# Side-chain changes in a minibinder against a bacterial HEAT repeat protein

The starting design is a 63-residue minibinder with three helices, set against a largely helical surface of a HEAT repeat domain-containing protein from a candidate division KSB1 bacterium.

Target, possibly one domain of the full protein: MKKNNWRFVFAAIVLLGLFPLHGQATQRSAASVVKEPRKLSTVLRNYNNCLRAEVEGVVESAIFHTIILRLKAPQEDYSKLIAELQRLSFAAGNPRLRYQAFLGATLLANAEQFLDAGQSEHLQTFTDDRRVEFFAEIATLLENQFADL

Starting binder: MLLKLIYKVFQNEADEKDFAELLKVFDKLIEKAKGGNSEIKFLLEMMKERVIEFYEKFKKKKK

In silico complex, binder last:
């Protein structure tokens, strides 16, 4: 019973970064431990690098995961990712990537404007293999924001 | 409707009439947003700026 609980806890922590050592003295283990804010900054940097990849599937997946991260962790600094998405929306050779990057930049910069908590939770249920539906849903939600002006 | 026209722009399927209609729609919505919501107005202006960049690219390619 204890062993099963530890597996679930460690699985969740590994996704968000390294868990600090628990009271065992190693060579300055506190100095070698990666803090949770540091793990998120690494994830943000990794997504920025993926947006610059040569493989379009990697770029497309990075746009999707960046949006999901923005919805799950809205307090992080997305200014660099927004800038890269804006660049892609203008400069990418693939028109699908340009449109997806445009939607991504718009959402990252303005999510609180056009998403309520229920809509945000709904978007978070999408998986990477449903990207076409995901971006169509974002476009619908954005259009609805303007419908009553 | 707005996003349908934007989609055509990013697919390189928009013609001169599509750009004219899209910019007209942006101007109408921006004017309506002045009456109550400065953040929606800013969003629309940002989106319009991206479309204008594509329109300038479209005009250069046409010539």
């Amino acid at each position: 019973m204890k062993k099963n609980n530890w597996r679930f806890v460690f699985a969740a922590i590994v996704l968000l970064g390294l868990f600090p050592l628990h009271g065992q003295a190693t060579q300055r283990s506190a100095a070698s431990v990666v803090k949770e804010p540091r793990k998120l900054s690494t994830v943000l940097r990794n997504y920025n690098n993926c947006l610059r990849a040569e493989v379009e599937g990697v770029v497309e997946s990075a746009i999707f995961h960046t949006i999901i991260l923005r919805l799950k962790a809205p307090q992080e600094d997305y200014s660099k990712l927004i800038a890269e998405l804006q660049r892609l929306s203008f400069a990418a050779g693939n028109p699908r990537l340009r449109y997806q990057a445009f939607l991504g930049a718009t959402l990252l910069a303005n999510a609180e404007q056009f998403l309520d908590a229920g809509q945000s939770e709904h978007l978070q249920t999408f998986t990477d293999d449903r990207r076409v539906e995901f971006f169509a849903e974002i476009a619908t939600l954005l259009e609805n924001q303007f419908a009553d002006l | 409707m707005l996003l349908k026209l934007i989609y055509k722009v990013f697919q390189n399927e928009a013609d001169e009439k599509d750009f004219a209609e899209l910019l007209k729609v942006f101007d109408k919505l921006i004017e309506k947003a002045k009456g109550g919501n400065s953040e929606i107005k800013f969003l629309l202006e940002m989106m319009k700026e991206r479309v204008i960049e594509f329109y300038e690219k479209f005009k250069k390619k046409k010539k």

The binder's first helix lies along target Y99 and F102, with its opening backbone hydrogen-bonded to target E143. The second helix touches target F146 and L149, while the third stretches from target Q113 and F146 to F90.

All structures and outcomes here come from computation, and none is measured. Each variant is compared with the reference, the best design up to that point. Mutations always refer to the binder.

## M47W

M47, in the third helix, rests against target F102, L142 and F146. With tryptophan there, predicted binding is essentially unchanged, and the starting design remains the reference.

W47 keeps both phenylalanines, loses L142, and adds packing and a hydrogen bond with target T106. Binder L29 and L43 both lose target F146, so the gains may be offset by the cost of accommodating a large ring.

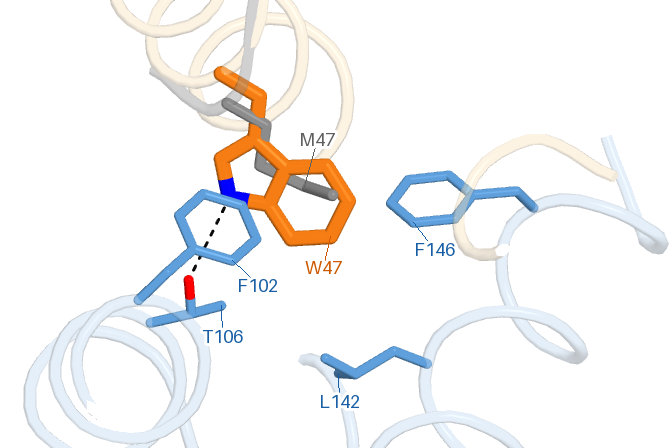
M47W beside target F102, T106, L142 and F146, with the old side chain in gray, the new one in orange and target residues in blue. These views use one predicted model apiece and draw its polar contacts as dashes; the text counts only contacts that most of the models share.

## L3M

Near the start of the first helix, L3 touches target A139, L142 and E143, and its backbone hydrogen-bonds to E143. The methionine variant is predicted to bind much more tightly and becomes the reference.

M3 has the same partners, while binder M47 trades target L142 for T106. A flexible, unbranched chain may fit this spot more comfortably, although the contacts alone do not explain so large a gain.

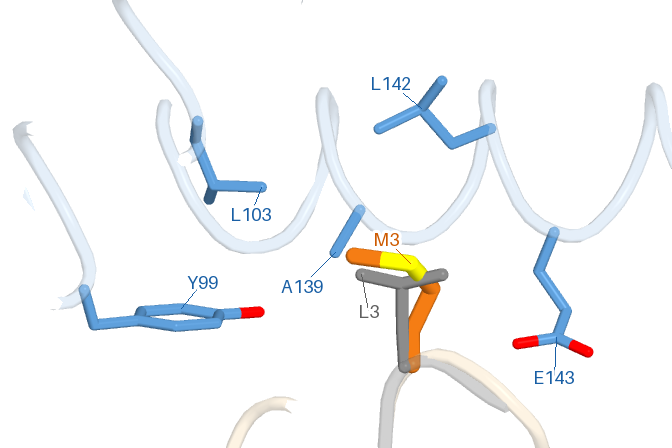
L3M with target Y99, L103, A139, L142 and E143.

## Y7Q

Y7, also in the first helix, lies against target Y99. Replacing it with glutamine weakens the modelled interaction.

Q7 still reaches Y99, but binder M47 loses target T106. A polar amide probably makes a poorer partner for the target's ring than a second broad aromatic surface does.

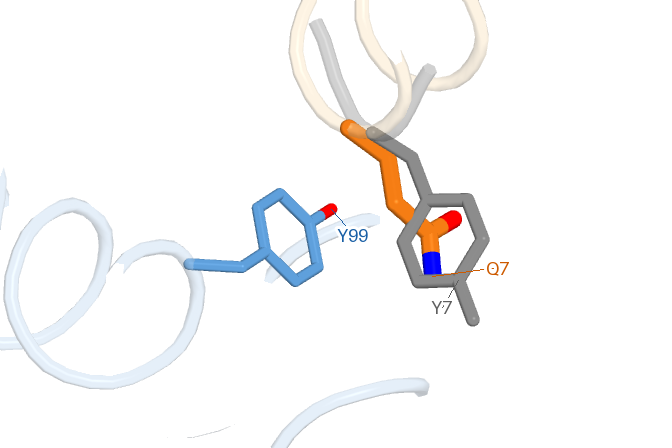
Y7Q next to target Y99.

## F10Y

F10 sits late in the first helix among target S89, R98, Y99 and F102, with a backbone hydrogen bond to R98. Tyrosine, which adds only a hydroxyl, reduces predicted binding.

Y10 retains all these contacts, while several along the third helix rearrange. The hydroxyl finds no hydrogen-bond partner on the target, so it may crowd the site or give up water without compensation.

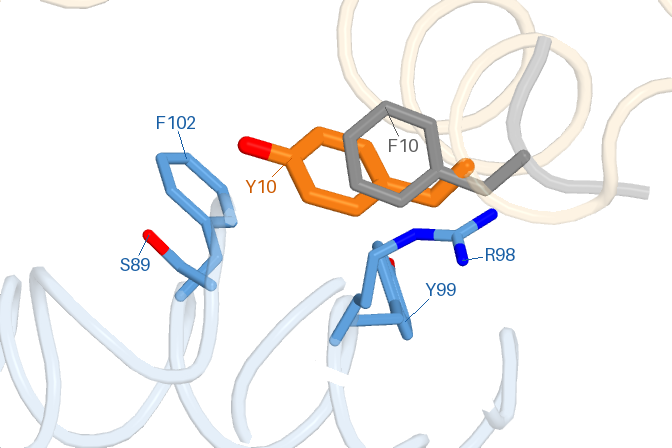
F10Y among target S89, R98, Y99 and F102, with the old binder overlaid on the new pose.

## L43M

In the current reference, third-helix L43 touches target N110, F114 and F146. Methionine here is predicted to be highly advantageous, and L3M/L43M is carried forward as the reference.

M43 keeps those partners and extends to target T106 and L142. Elsewhere, binder Q11 gains a hydrogen bond to the backbone of target P95, and binder M46 meets target A105. The longer reach of methionine plausibly fills space that leucine leaves open.

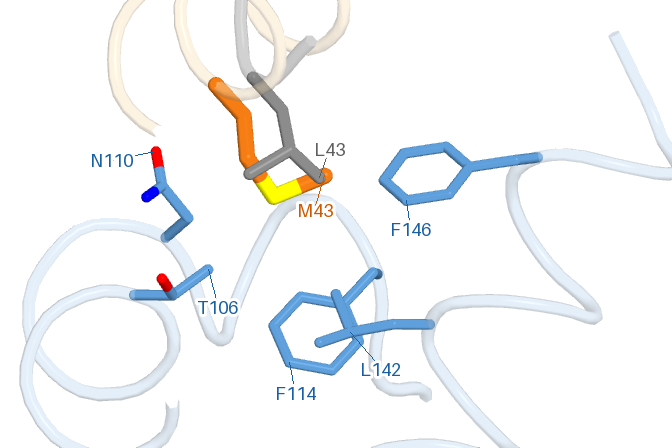
L43M surrounded by target T106, N110, F114, L142 and F146.

## I6M

I6 presses on target F102 from the first helix. With methionine in its place, the design ranks far lower.

M6 still touches F102, but binder M43 loses target L142, and binder M46 loses target A105 and A109. The compact branch of isoleucine may help seat the neighbouring helix, in which case methionine's flexibility is a liability here.

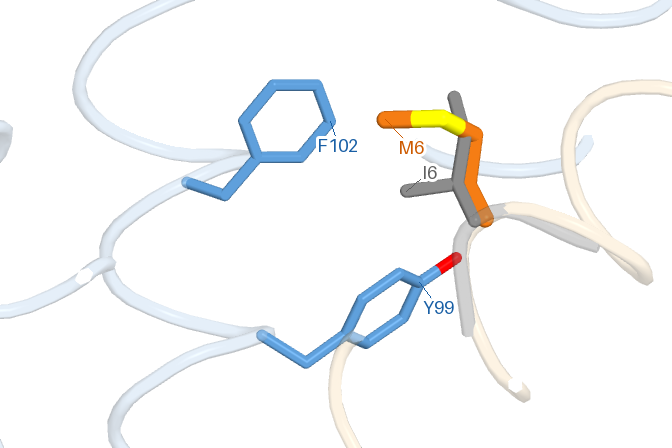
I6M near target Y99 and F102.

## Q11H

At the end of the first helix, Q11 contacts target P95 and hydrogen-bonds to its backbone. A histidine substitution sharply reduces predicted binding.

H11 touches target P95 and Y99 but lacks that bond, and a new one between binder N12 and target R98 does not make up the difference. The rigid ring probably cannot position a donor as glutamine does.

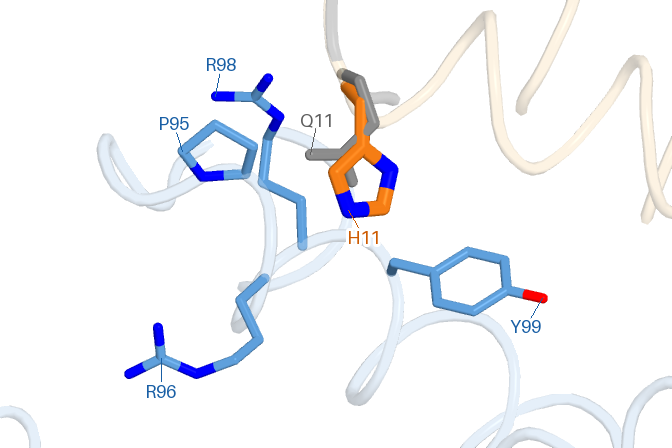
Q11H alongside target P95, R96, R98 and Y99.

## F10I

This variant exchanges the ring of F10, which spans target S89, R98, Y99 and F102, for isoleucine. The modelled interaction gets much weaker.

I10 holds the backbone bond to R98 but no longer reaches S89, and binder M1 loses its bond to target E143. Being hydrophobic seems insufficient here, since a short, branched chain cannot cover the same area as a flat ring.

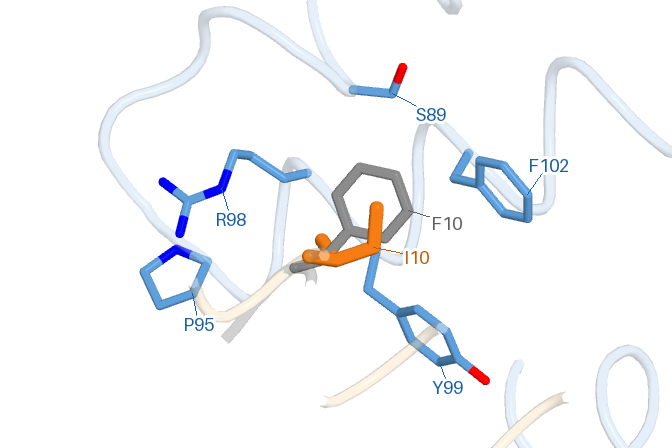
F10I with target S89, P95, R98, Y99 and F102.

## F54Y

Late in the third helix, F54 leans on target F90 and R98. The tyrosine variant ranks lower.

Y54 forms hydrogen bonds to target R98 and the backbone of target S89. However, it gives up packing against R98, and both the binder M1 bond to target E143 and the binder Q11 bond to target P95 disappear. Satisfying a new hydroxyl may disturb as much as it adds, or more.

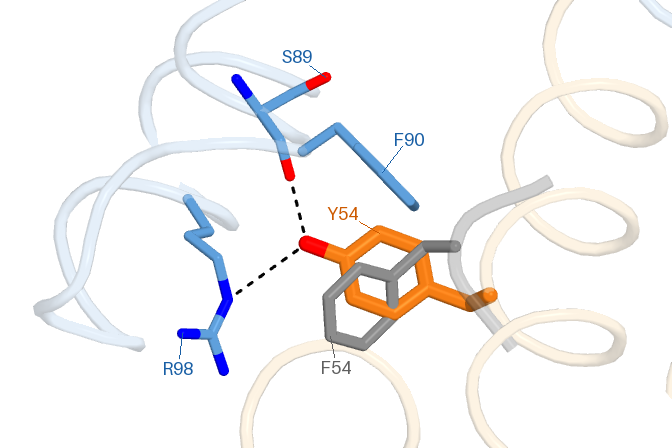
F54Y by target S89, F90 and R98, with the old binder superposed on the new pose.

## F10R

Arginine now replaces F10 in its niche between target S89, R98, Y99 and F102. The mutation is predicted to be severely damaging.

No reliable binding arrangement emerges, so new contacts cannot be assigned. Placing a positive charge beside target R98 while removing the ring is a plausible cause.

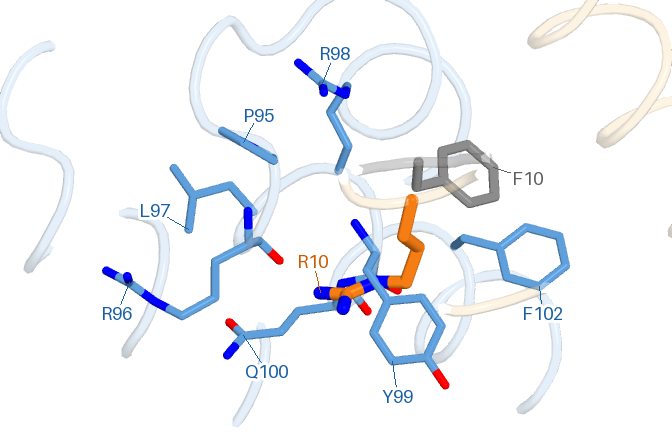
F10R laid onto the earlier design's pose, near target P95, R96, L97, R98, Y99, Q100 and F102.

## F54V

Valine puts a small, branched side chain where F54 meets target F90 and R98. This design is predicted to bind more weakly.

V54 only grazes F90 and is out of contact with R98. The likely cost is that nothing else in the binder takes over the vacated surface.

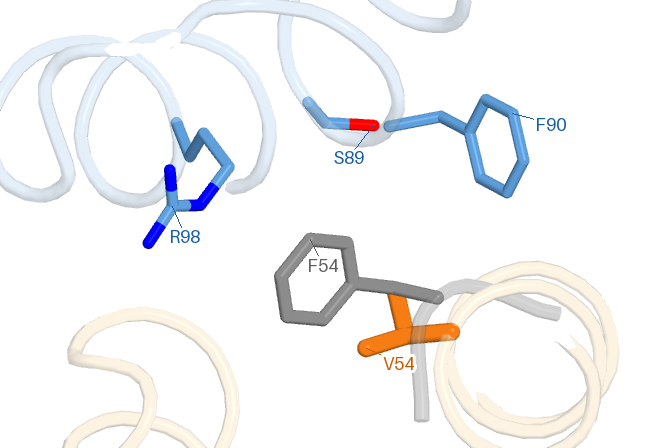
F54V facing target S89, F90 and R98.

## F10Y in the L3M/L43M background

Tyrosine again replaces F10 against target S89, R98, Y99 and F102, this time with M43 present. Predicted binding falls steeply.

Y10 preserves the local contacts, but binder M43 loses target T106 and L142, the two partners it had gained over leucine. This suggests that a small addition at position 10 can unsettle packing well across the interface.

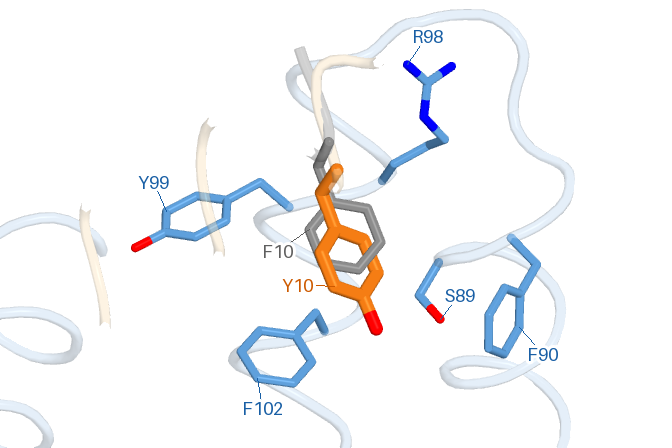
F10Y amid target S89, F90, R98, Y99 and F102.

## L29V

From the second helix, L29 reaches target F146 and L149. Shortening it to valine makes the modelled interaction far weaker.

V29 keeps only F146. Binder I40 also loses target Q113 and Q145, and binder M43 loses target T106. Leucine's length probably closes this end of the interface, and valine's lower preference for helices may add to the penalty.

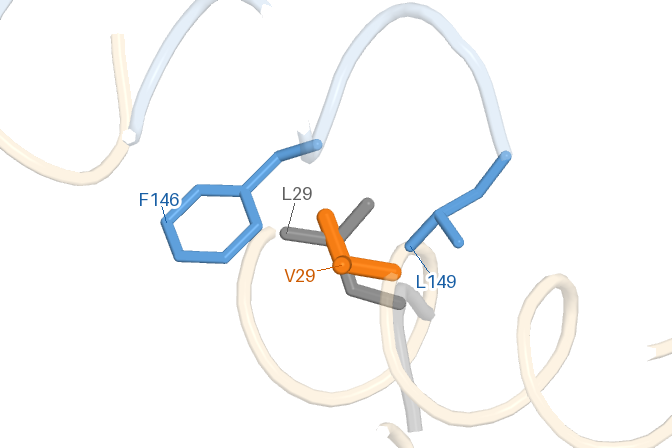
L29V opposite target F146 and L149.

## R50I

R50, in the third helix, lies against target Q86 and F102. The isoleucine variant ranks well below the reference.

I50 keeps F102 and exchanges Q86 for target F90, while binder Q11 loses its bond to target P95. Arginine may suit this mixed surface because its long stem can rest on a ring while its charged tip stays in polar surroundings.

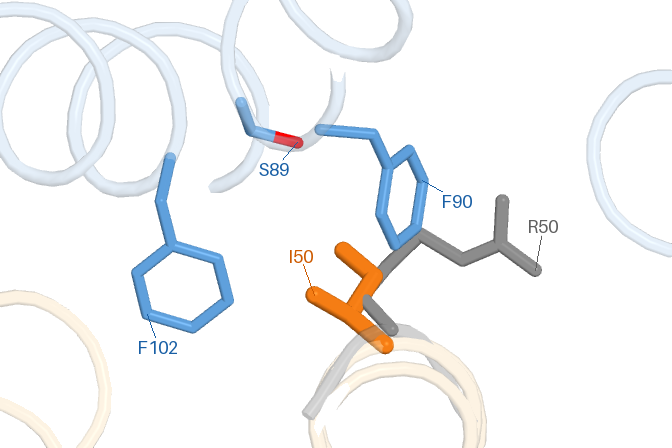
R50I with target S89, F90 and F102, the old binder placed over the new pose.

## F54G

Glycine removes the F54 side chain that contacts target F90 and R98. The change is predicted to be tolerated, ranking about level with the reference, which stays in place.

G54 makes almost no contact with F90, but binder F58 now packs against both F90 and R98. Binder K61 also comes near the like-charged R98. Glycine may leave room for the neighbouring ring to substitute, something that does not happen with valine.

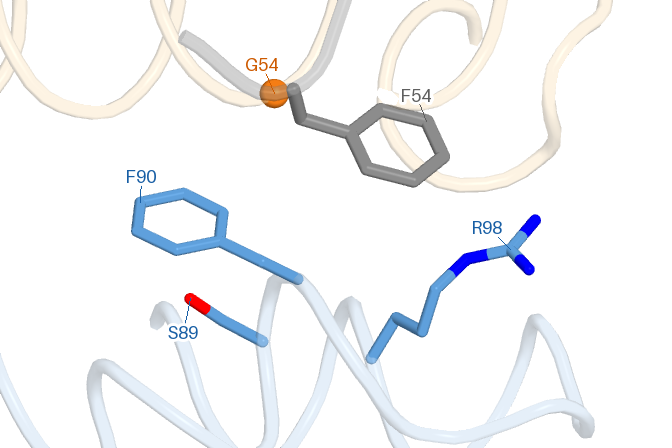
F54G near target S89, F90 and R98.

## M47V

In this reference, M47 bridges target F102, T106 and F146. Valine at this position greatly reduces predicted binding.

V47 touches only F102, and the binder shifts on the target, with binder I40 leaving target Q113, Q145 and L149 for F146. Since tryptophan was tolerated in the starting design, the requirement appears to be enough reach to span the two phenylalanines.

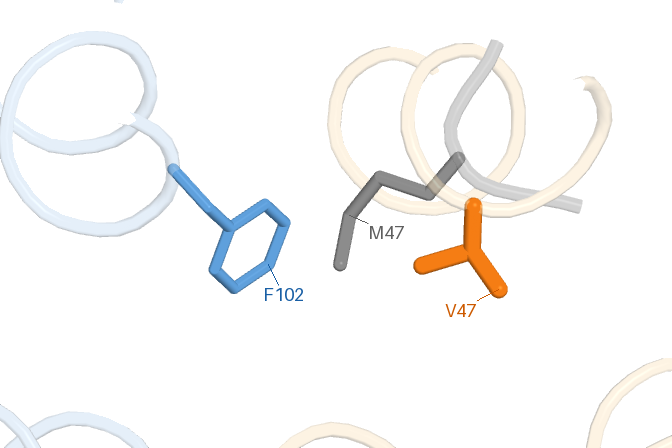
M47V against target F102, with the old binder overlaid on the new pose.

## F10V

Here valine takes the place of F10 among target S89, R98, Y99 and F102. The variant is predicted to bind much more weakly.

V10 retains Y99 and R98, including the backbone bond, but loses S89 and F102. Binder M3 also loses target A139, and binder M43 loses target L142. As with isoleucine, the site is probably underfilled.

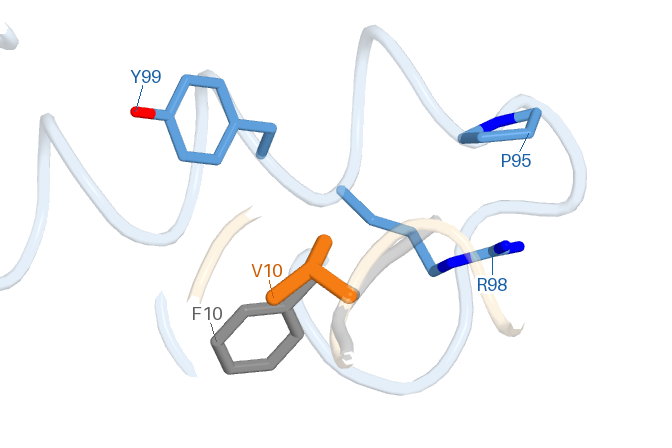
F10V beside target P95, R98 and Y99, with the old binder superposed on the new pose.

## K57Y

Toward the end of the third helix, K57 lies on target F90 and hydrogen-bonds to its backbone. Tyrosine leaves predicted binding about the same and is not carried forward.

Y57 keeps the packing without the hydrogen bond. Contact between the two rings may roughly repay that loss at the rim of the interface.

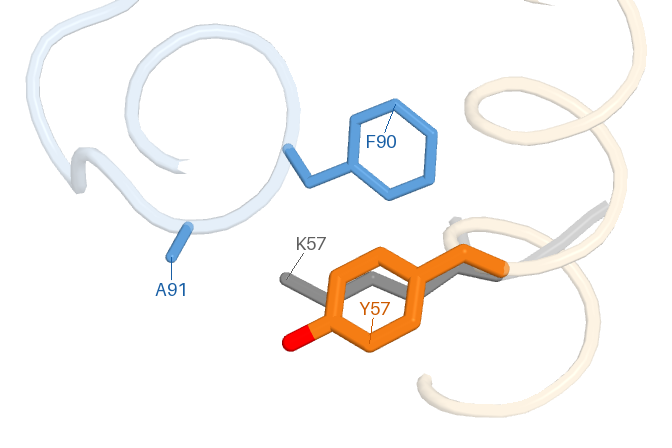
K57Y next to target F90 and A91.

## What this target wants from a binder

The best design overall is L3M/L43M, which has a confidently modelled interface and is predicted to bind far more tightly than the starting design.

Final binder: MLMKLIYKVFQNEADEKDFAELLKVFDKLIEKAKGGNSEIKFMLEMMKERVIEFYEKFKKKKK

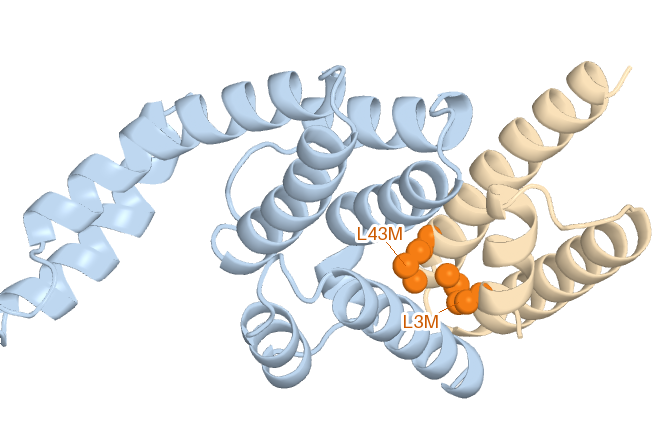
The final complex, with the target in pale blue, the binder in pale orange and the side chains changed from the start as orange spheres.

The predictions favor close hydrophobic coverage of the target surface around Y99, F102, L142 and F146. Methionine is preferred to leucine at binder positions 3 and 43, whereas position 6 prefers isoleucine to methionine. Binder position 47 needs a side chain long enough to bridge target F102 and F146, and position 29 needs leucine's reach to target L149.

Near target P95, R98 and Y99, the predictions favor phenylalanine at binder position 10 over every alternative tried, with tyrosine at 7 and a hydrogen-bonding glutamine at 11. Arginine is preferred at binder position 50. The edge around target F90 is more forgiving: binder position 57 accepts lysine or tyrosine, and position 54 accepts phenylalanine or glycine, apparently because binder F58 can stand in.

The changes to avoid, by these predictions, are short branched residues at binder positions 10, 29, 47, 50 and 54, an added hydroxyl at 10 or 54, and arginine at 10, next to target R98.